# Shaping a nanobody against a Streptomyces lipoprotein

The surface this nanobody covers takes in the end of a helix, several strands and the loops around them. It belongs to an LppP/LprE family lipoprotein from Streptomyces, and the sequence used here may be a single domain of that protein.

Target: MDRAVLRIKRLGYTADTKASTLKNLRGPLRAIHAHCTGSVDGKCVSVFFFYGNEYAGYDVTAAAQSTIKSQDGKTVTLSYPVYLPTDPQCCHSGGEREYQARWEDGKVIFSPPLPENPNYPDE

Starting nanobody: EVQLVESGGGLVQPGRSLTLSCAASGFTFSRKNMGWYRQAPGKQRELVAAISYGRTFYADSVKGRFTISRDNAKNSIYLQMNSLRPEDTALYYCARLLPIGGEENNVWGQGTQVTVSS

Modelled complex:
């Protein structure tokens, strides 16, 4: 996992998960939550996926917010607050939507399919 | 059909500036995730800058020197590149950034070459 954190840093993000937690993640599918390095408002985040020792991509380039609700080495459950266009950044009013990520056919697959902008899914 | 057309590349001396443009068509442009990637010879393609719903992101190697911007009225994004260095030499791609599946799912332009040399 140390190489995973370095990979995320080279991509311009800072991992949010402490090293002790990363050591305890069960594989082969692992997810690491990260924020855009240098973001001042904390509303620039991505989730990076790894399968075994291989980088497997990310959910979105820059979500306003996301949470890894759980992961067990097979399935990663993600939650995204949904913002209406008039919502302030502090306070979403569209609820939350959950997605499960799994490794299928050599890639990460979301169920239900992940929208391009999960925090604004109807736009 | 979706099209992304880059322009503005060229040969420049170190320390100079260059502005890349990317014109988009064939999709509703506003609020879409857009970005600039680059690929130097013998290296993997890397994300340089991205813009999403008014939020910007920059790779550490370009932060403070490059600025991404968006003009929804012109369906365009731009990359202002200042204080250019030889290591910025690369083919620069505009991309519509799509979720999961990595870079293979992105919609790409054909690229514009930037060469920084004395």
């Amino acid at each position: 996992m140390d190489r995973a954190v370095l990979r995320i840093k080279r991509l311009g993000y800072t991992a949010d998960t402490k090293a002790s937690t990363l050591k305890n993640l069960r594989g082969p599918l692992r997810a690491i939550h990260a924020h855009c390095t240098g973001s001042v408002d904390g509303k620039c985040v991505s989730v990076f996926f790894f399968y075994g020792n291989e980088y497997a991509g990310y959910d979105v380039t820059a979500a306003a917010q996301s949470t890894i609700k759980s992961q067990d080495g097979k399935t990663v459950t993600l939650s995204y607050p949904v913002y209406l266009p008039t919502d302030p950044q502090c306070c979403h009013s569209g609820g939350e939507r959950e997605y499960q990520a799994r490794w299928e056919d050599g890639k990460v697959i979301f169920s239900p399919p992940l929208p391009e902008n999960p925090n604004y899914p109807d736009e | 059909e979706v099209q992304l057309v880059e322009s503005g590349g060229g040969l420049v001396q170190p320390g100079r500036s260059l502005t890349l443009s990317c014109a988009a068509s064939g999709f509703t442009f506003s609020r879409k995730n857009m970005g600039w990637y680059r690929q130097a010879p013998g290296k993997q393609r890397e994300l340089v800058a991205a813009i999403s719903y008014g939020r910007t992101f920059y790779a550490d190697s370009v932060k403070g020197r490059f600025t991404i911007s968006r003009d929804n009225a012109k369906n365009s994004i731009y990359l202002q590149m200042n204080s250019l260095r030889p290591e910025d030499t690369a083919l620069y791609y505009c991309a519509r950034l799509l979720p999961i599946g990595g870079e293979e799912n992105n919609v790409w332009g054909q690229g514009t070459q930037v060469t920084v040399s004395s």

All structures and outcomes here are computed predictions, so real binding may differ. Residues are numbered sequentially along each chain, without an antibody numbering scheme. Each variant is built from and compared with the best design so far, the incumbent. At first that is the starting nanobody, which cannot be placed reliably on the target.

## 1. What does I100V do in CDR3?

The edit trims one carbon from the binder's Ile100, which has no dependable contacts yet.

Result: The modelled interface holds about level, and the incumbent stays. The variant does have a defined position, with Val100 forming backbone-to-backbone hydrogen bonds to the target's Tyr58 and Asp59 and resting against its Val108 and Phe110.

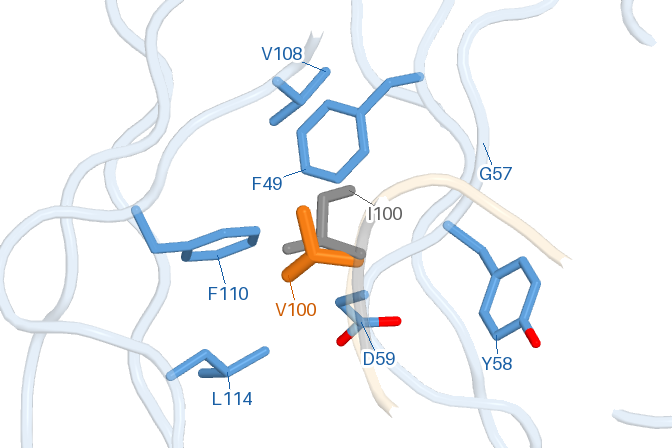
I100V, with the old side chain in gray, the new in orange, and target residues including Tyr58, Val108 and Phe110 in blue. Only one of the repeated predictions is pictured each time, with dashes for its possible hydrogen bonds; the discussion ignores those that don't recur across predictions.

## 2. How do L97F and P99L fare together?

In CDR3, Leu97 becomes aromatic and Pro99 becomes leucine. Neither has known partners at this stage.

Result: The modelled interface deteriorates. No trustworthy placement emerges, so contacts cannot explain the loss.

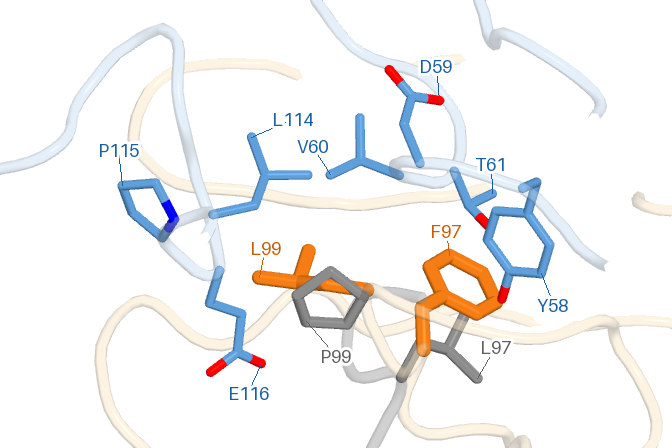
L97F and P99L near target Thr61, Leu114 and Glu116.

## 3. What follows from K32N?

This edit replaces CDR1's positive Lys32, whose contacts are unknown, with a shorter, neutral amide.

Result: With asparagine, the modelled interface deteriorates, and the binder's position remains uncertain.

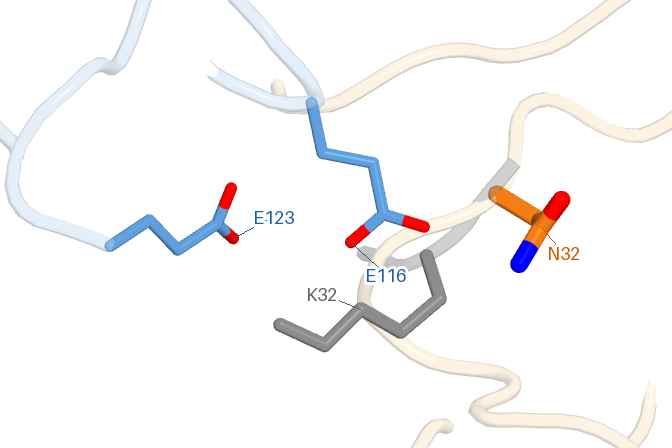
K32N with target Glu116 and Glu123.

## 4. And what about K32H?

The same lysine now becomes histidine, a polar ring that is mostly uncharged.

Result: Again the modelled interface deteriorates, with no reliable placement. Both replacements give up a positive charge, so that charge may be useful, though no contact confirms it.

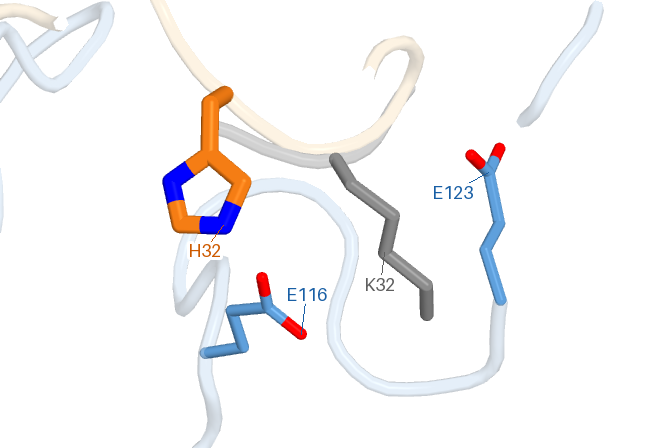
K32H with target Glu116 and Glu123.

## 5. What happens with Y58I and L98S?

The binder's own Tyr58, in CDR2, becomes isoleucine, while Leu98 in CDR3 becomes small and polar. Neither has established contacts.

Result: The pair makes the modelled interface deteriorate. The variant finds no convincing position, and the cause is unclear.

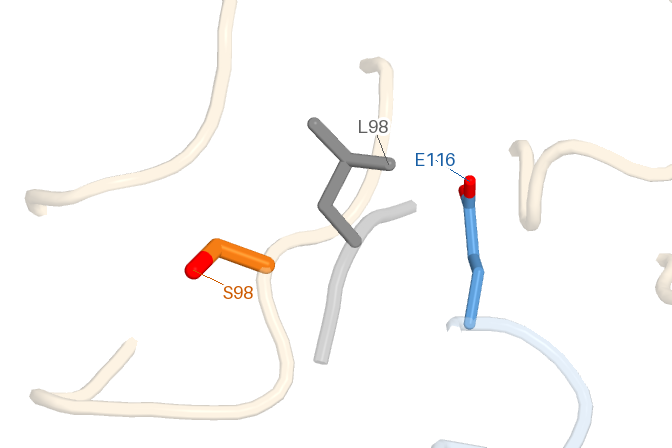
L98S beside target Glu116.

## 6. How does I100V behave alongside G102T?

Valine returns at position 100, and CDR3's flexible Gly102 becomes threonine. The old residues have no dependable contacts.

Result: The modelled interface improves, and both edits carry forward. Val100 pairs its backbone with target Tyr58 and Asp59 and nestles against Val108, Phe110 and Leu114, while Thr102 leans on target Tyr55. Since I100V alone is about neutral, threonine probably makes the difference, alone or with valine, perhaps by adding contact and steadying the loop.

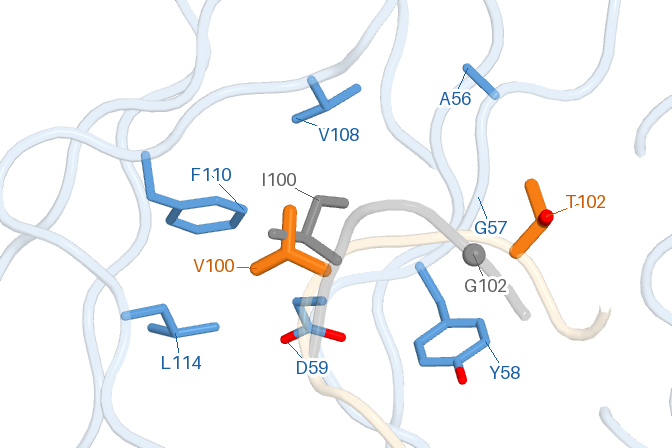
I100V and G102T with target Tyr58, Asp59, Val108 and Phe110.

## 7. What do S52D and E103V change?

Ser52 in CDR2 only grazes the target's Ala62 and Asn117. Glu103 in CDR3 hydrogen-bonds to target Tyr55 and lies against target Tyr58.

Result: The modelled interface deteriorates sharply, and the binder loses its defined position. Valine's side chain cannot hydrogen-bond, and aspartate may bring charge where it is poorly tolerated. Either could be responsible.

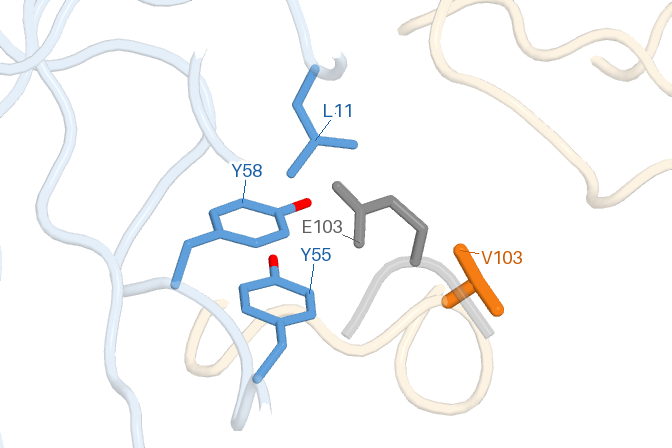
E103V with target Leu11, Tyr55 and Tyr58.

## 8. Where do N33D and V100I lead?

Asn33 in CDR1 touches and hydrogen-bonds with target Glu116. Val100, reverting here to isoleucine, holds the backbone pairing and hydrophobic contacts from variant 6.

Result: There is a large deterioration in the modelled interface, and no reliable placement survives. Isoleucine and valine perform similarly in variant 1, so repulsion between Asp33 and target Glu116 is a plausible cause, though it is not tested alone.

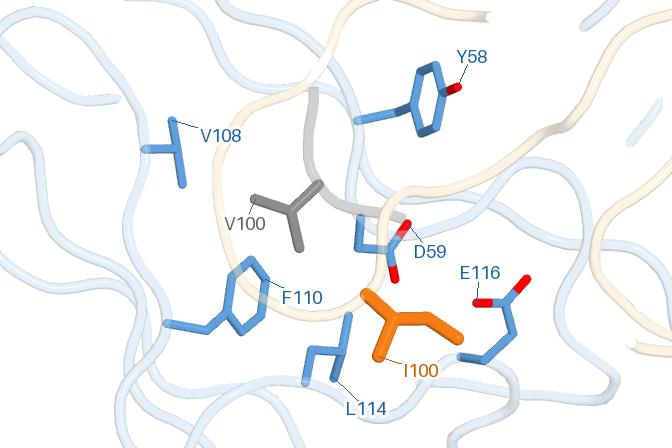
V100I, overlaid on the earlier design's pose, with target Tyr58, Val108 and Phe110.

## 9. What does F57N do in CDR2?

The binder's Phe57 rests on the target's Cys36 and Cys44. The edit exchanges its ring for a small amide.

Result: The modelled interface improves, making this the incumbent. Asn57 hydrogen-bonds to the backbone of target Leu11 and sits against Tyr13 and Cys36.

The whole binder shifts. Its Arg31 gains a salt bridge to target Glu123, and its Asp60 pairs backbones with target Arg10. Meanwhile Asn33 loses some contact with target Glu116, and Leu98 loses a hydrogen bond to target Tyr58. The benefit may owe as much to this reseating as to the amide's own bond.

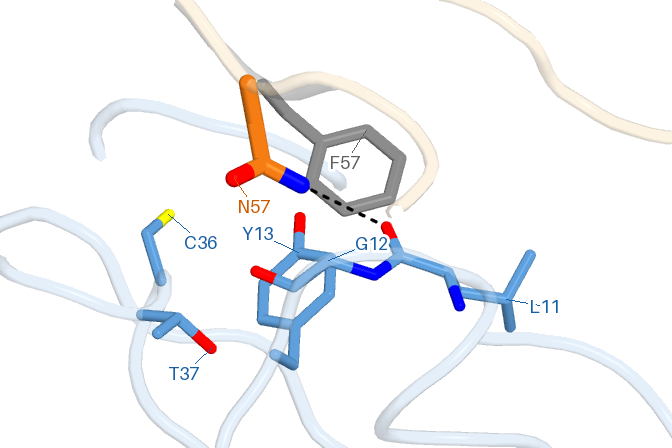
F57N, with the old binder overlaid on the new pose, near target Leu11, Tyr13 and Cys36.

## 10. How do R55E and V100F fare?

Arg55 in CDR2 forms a salt bridge with target Asp41 and touches Lys43 and Ala63. Val100 lies among the target's Phe49, Gly57, Tyr58, Val108 and Phe110.

Result: The modelled interface deteriorates greatly. Glu55 finds a hydrogen bond to target Gln89 but sits near the like-charged Asp41. Phe100 retains backbone pairing, yet packs only against target Phe110. Charge repulsion and an oversized ring are both reasonable suspects.

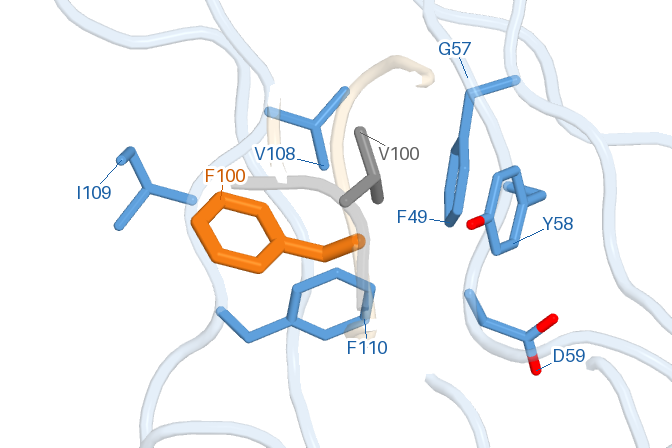
V100F with target Phe49, Tyr58, Val108 and Phe110.

## 11. What comes of E104W?

Glu104 in CDR3 makes a salt bridge with target Lys107. Tryptophan substitutes a broad, uncharged ring system.

Result: This edit makes the modelled interface deteriorate steeply, leaving the binder without a credible position. The lost charge pair, the added hydrophobic bulk or both may be to blame.

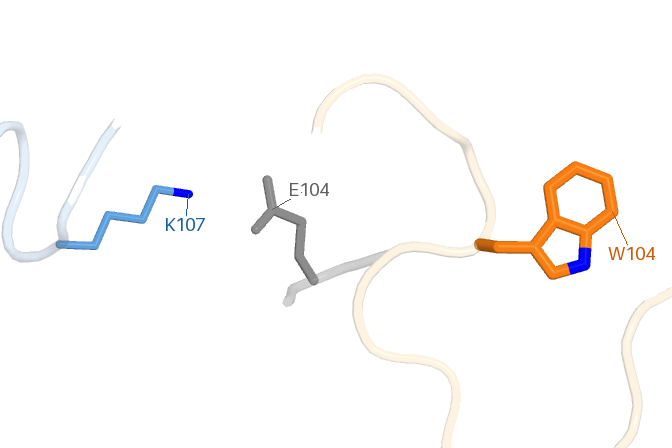
E104W, overlaid on the earlier design's pose, beside target Lys107.

## 12. What difference does N57D make?

The binder's Asn57 bonds to the backbone of target Leu11 and touches Tyr13 and Cys36. Aspartate has nearly the same shape, with a negative charge.

Result: The modelled interface deteriorates by a wide margin. Asp57 rests on target Cys44 instead, the binder moves, and its Asp60 lets go of target Arg10. A likely reason is that asparagine can donate a hydrogen bond to a backbone carbonyl, whereas aspartate cannot.

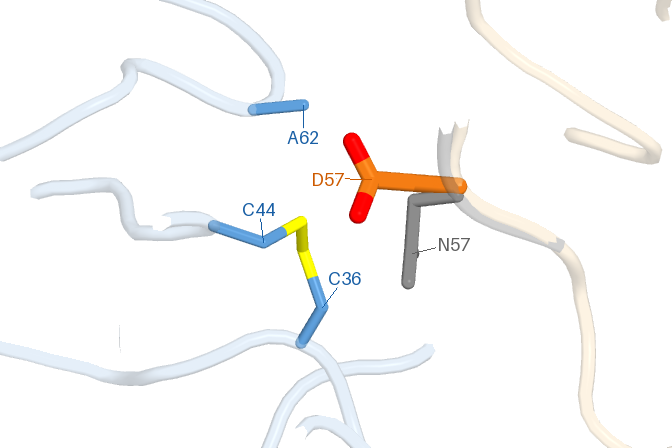
N57D, with the old binder overlaid on the new pose, near target Cys36, Cys44 and Ala62.

## 13. What happens with R31S and S52N?

Arg31 in CDR1 holds a salt bridge to target Glu123, and Ser52 in CDR2 touches target Ala62.

Result: The modelled interface improves greatly, and both edits join the incumbent. Asn52 hydrogen-bonds to the target's Asn117 and to its backbone at Thr61 and Ala62. The backbone of Ser31 also bonds to Asn117.

Nearby, the binder's Asn33 switches its hydrogen bonding from target Glu116 to Thr61, and Arg55 gains a bond to the backbone of target Ala62. This network probably outweighs the lost salt bridge, although the two edits' contributions cannot be separated.

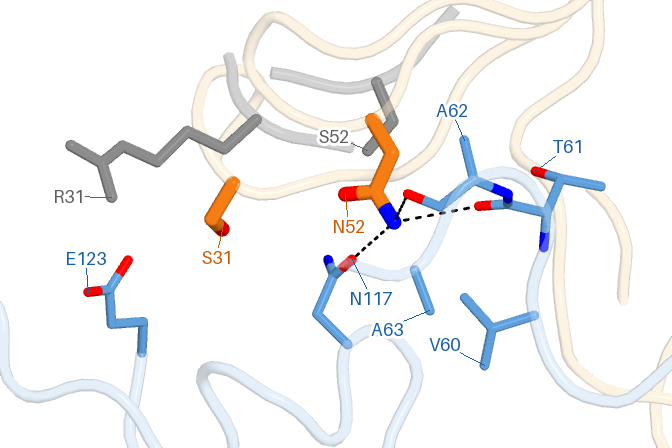
R31S and S52N with target Thr61, Ala62, Asn117 and Glu123.

## 14. How does S31K play out?

The binder's Ser31 reaches target Asn117 through its backbone. Lysine puts a long, positive side chain back at this position.

Result: The modelled interface deteriorates. Lys31 keeps the backbone bond and forms a salt bridge with target Glu123. However, the binder's Arg55 gives up the target's Cys44, Ala62 and Ala64 to pair with Asp41. The new salt bridges may be worth less than those lost contacts.

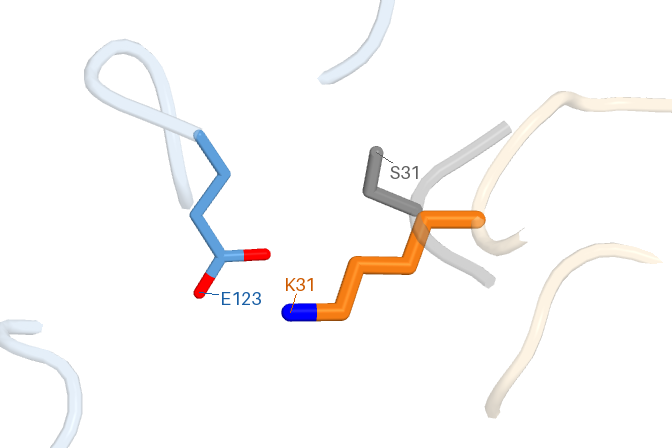
S31K beside target Glu123.

## 15. What do Y53L and E104L do together?

Tyr53 in CDR2 lies against target Tyr120 and hydrogen-bonds to Glu123. In this incumbent, the binder's Glu104 has no consistent partner.

Result: The modelled interface deteriorates severely. Leu53 touches the target's Ala63 and Tyr120 but lacks the hydrogen bond, and Leu104 finds no lasting contact. Arg55 again turns toward target Asp41. Losing tyrosine's hydroxyl may matter, but both variants that make position 104 hydrophobic fare badly, so neither edit can be cleared.

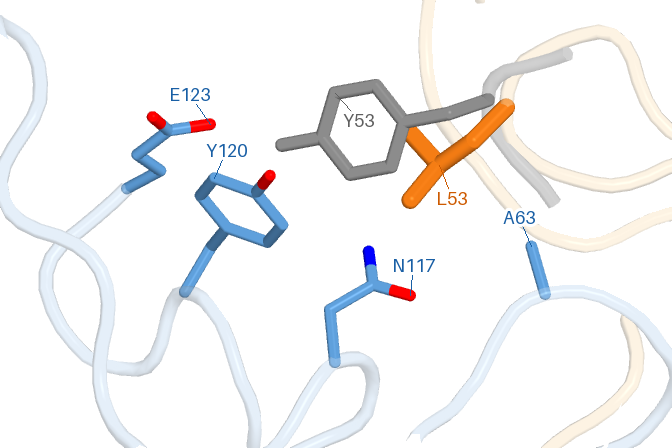
Y53L with target Ala63, Tyr120 and Glu123.

## What this target wants from a binder

The best design is variant 13, carrying R31S, S52N, F57N, I100V and G102T. Its modelled interface is greatly improved over the start and is predicted with confidence.

Final nanobody: EVQLVESGGGLVQPGRSLTLSCAASGFTFSSKNMGWYRQAPGKQRELVAAINYGRTNYADSVKGRFTISRDNAKNSIYLQMNSLRPEDTALYYCARLLPVGTEENNVWGQGTQVTVSS

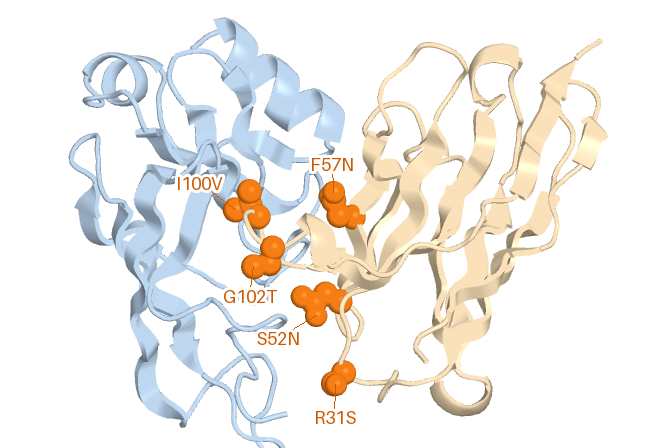
The final complex, with the target in pale blue, the binder in pale orange and the side chains that differ from the start as orange spheres.

In CDR3, the predictions favor a compact hydrophobic residue at position 100, where valine pairs backbones with target Tyr58 and fits against Phe49 and Val108. The binder's Leu97, Leu98 and Pro99 add packing, and its Arg96 forms a salt bridge with target Glu116. Threonine at 102 appears helpful, though it is not among the final contacts.

In CDR1 and CDR2, they favor small, neutral hydrogen-bonding residues: serine at 31, and asparagines at 33, 52 and 57 that reach the target's backbone. Tyr53 supplies a ring and a hydroxyl, while Arg55 lies along the target's Ala62 to Ala64. The framework helps too, with Asp60 meeting target Lys9 and Arg10.

The predictions disfavor aspartate at binder position 57, lysine at 31, tryptophan at 104, and asparagine or histidine at 32. Paired edits also cast doubt on acids at 33, 52 and 55, a large ring at 100, and the removal of Tyr53 or Glu103. Overall, they suggest that close fit and hydrogen bonds to this target's backbone count for more than extra salt bridges.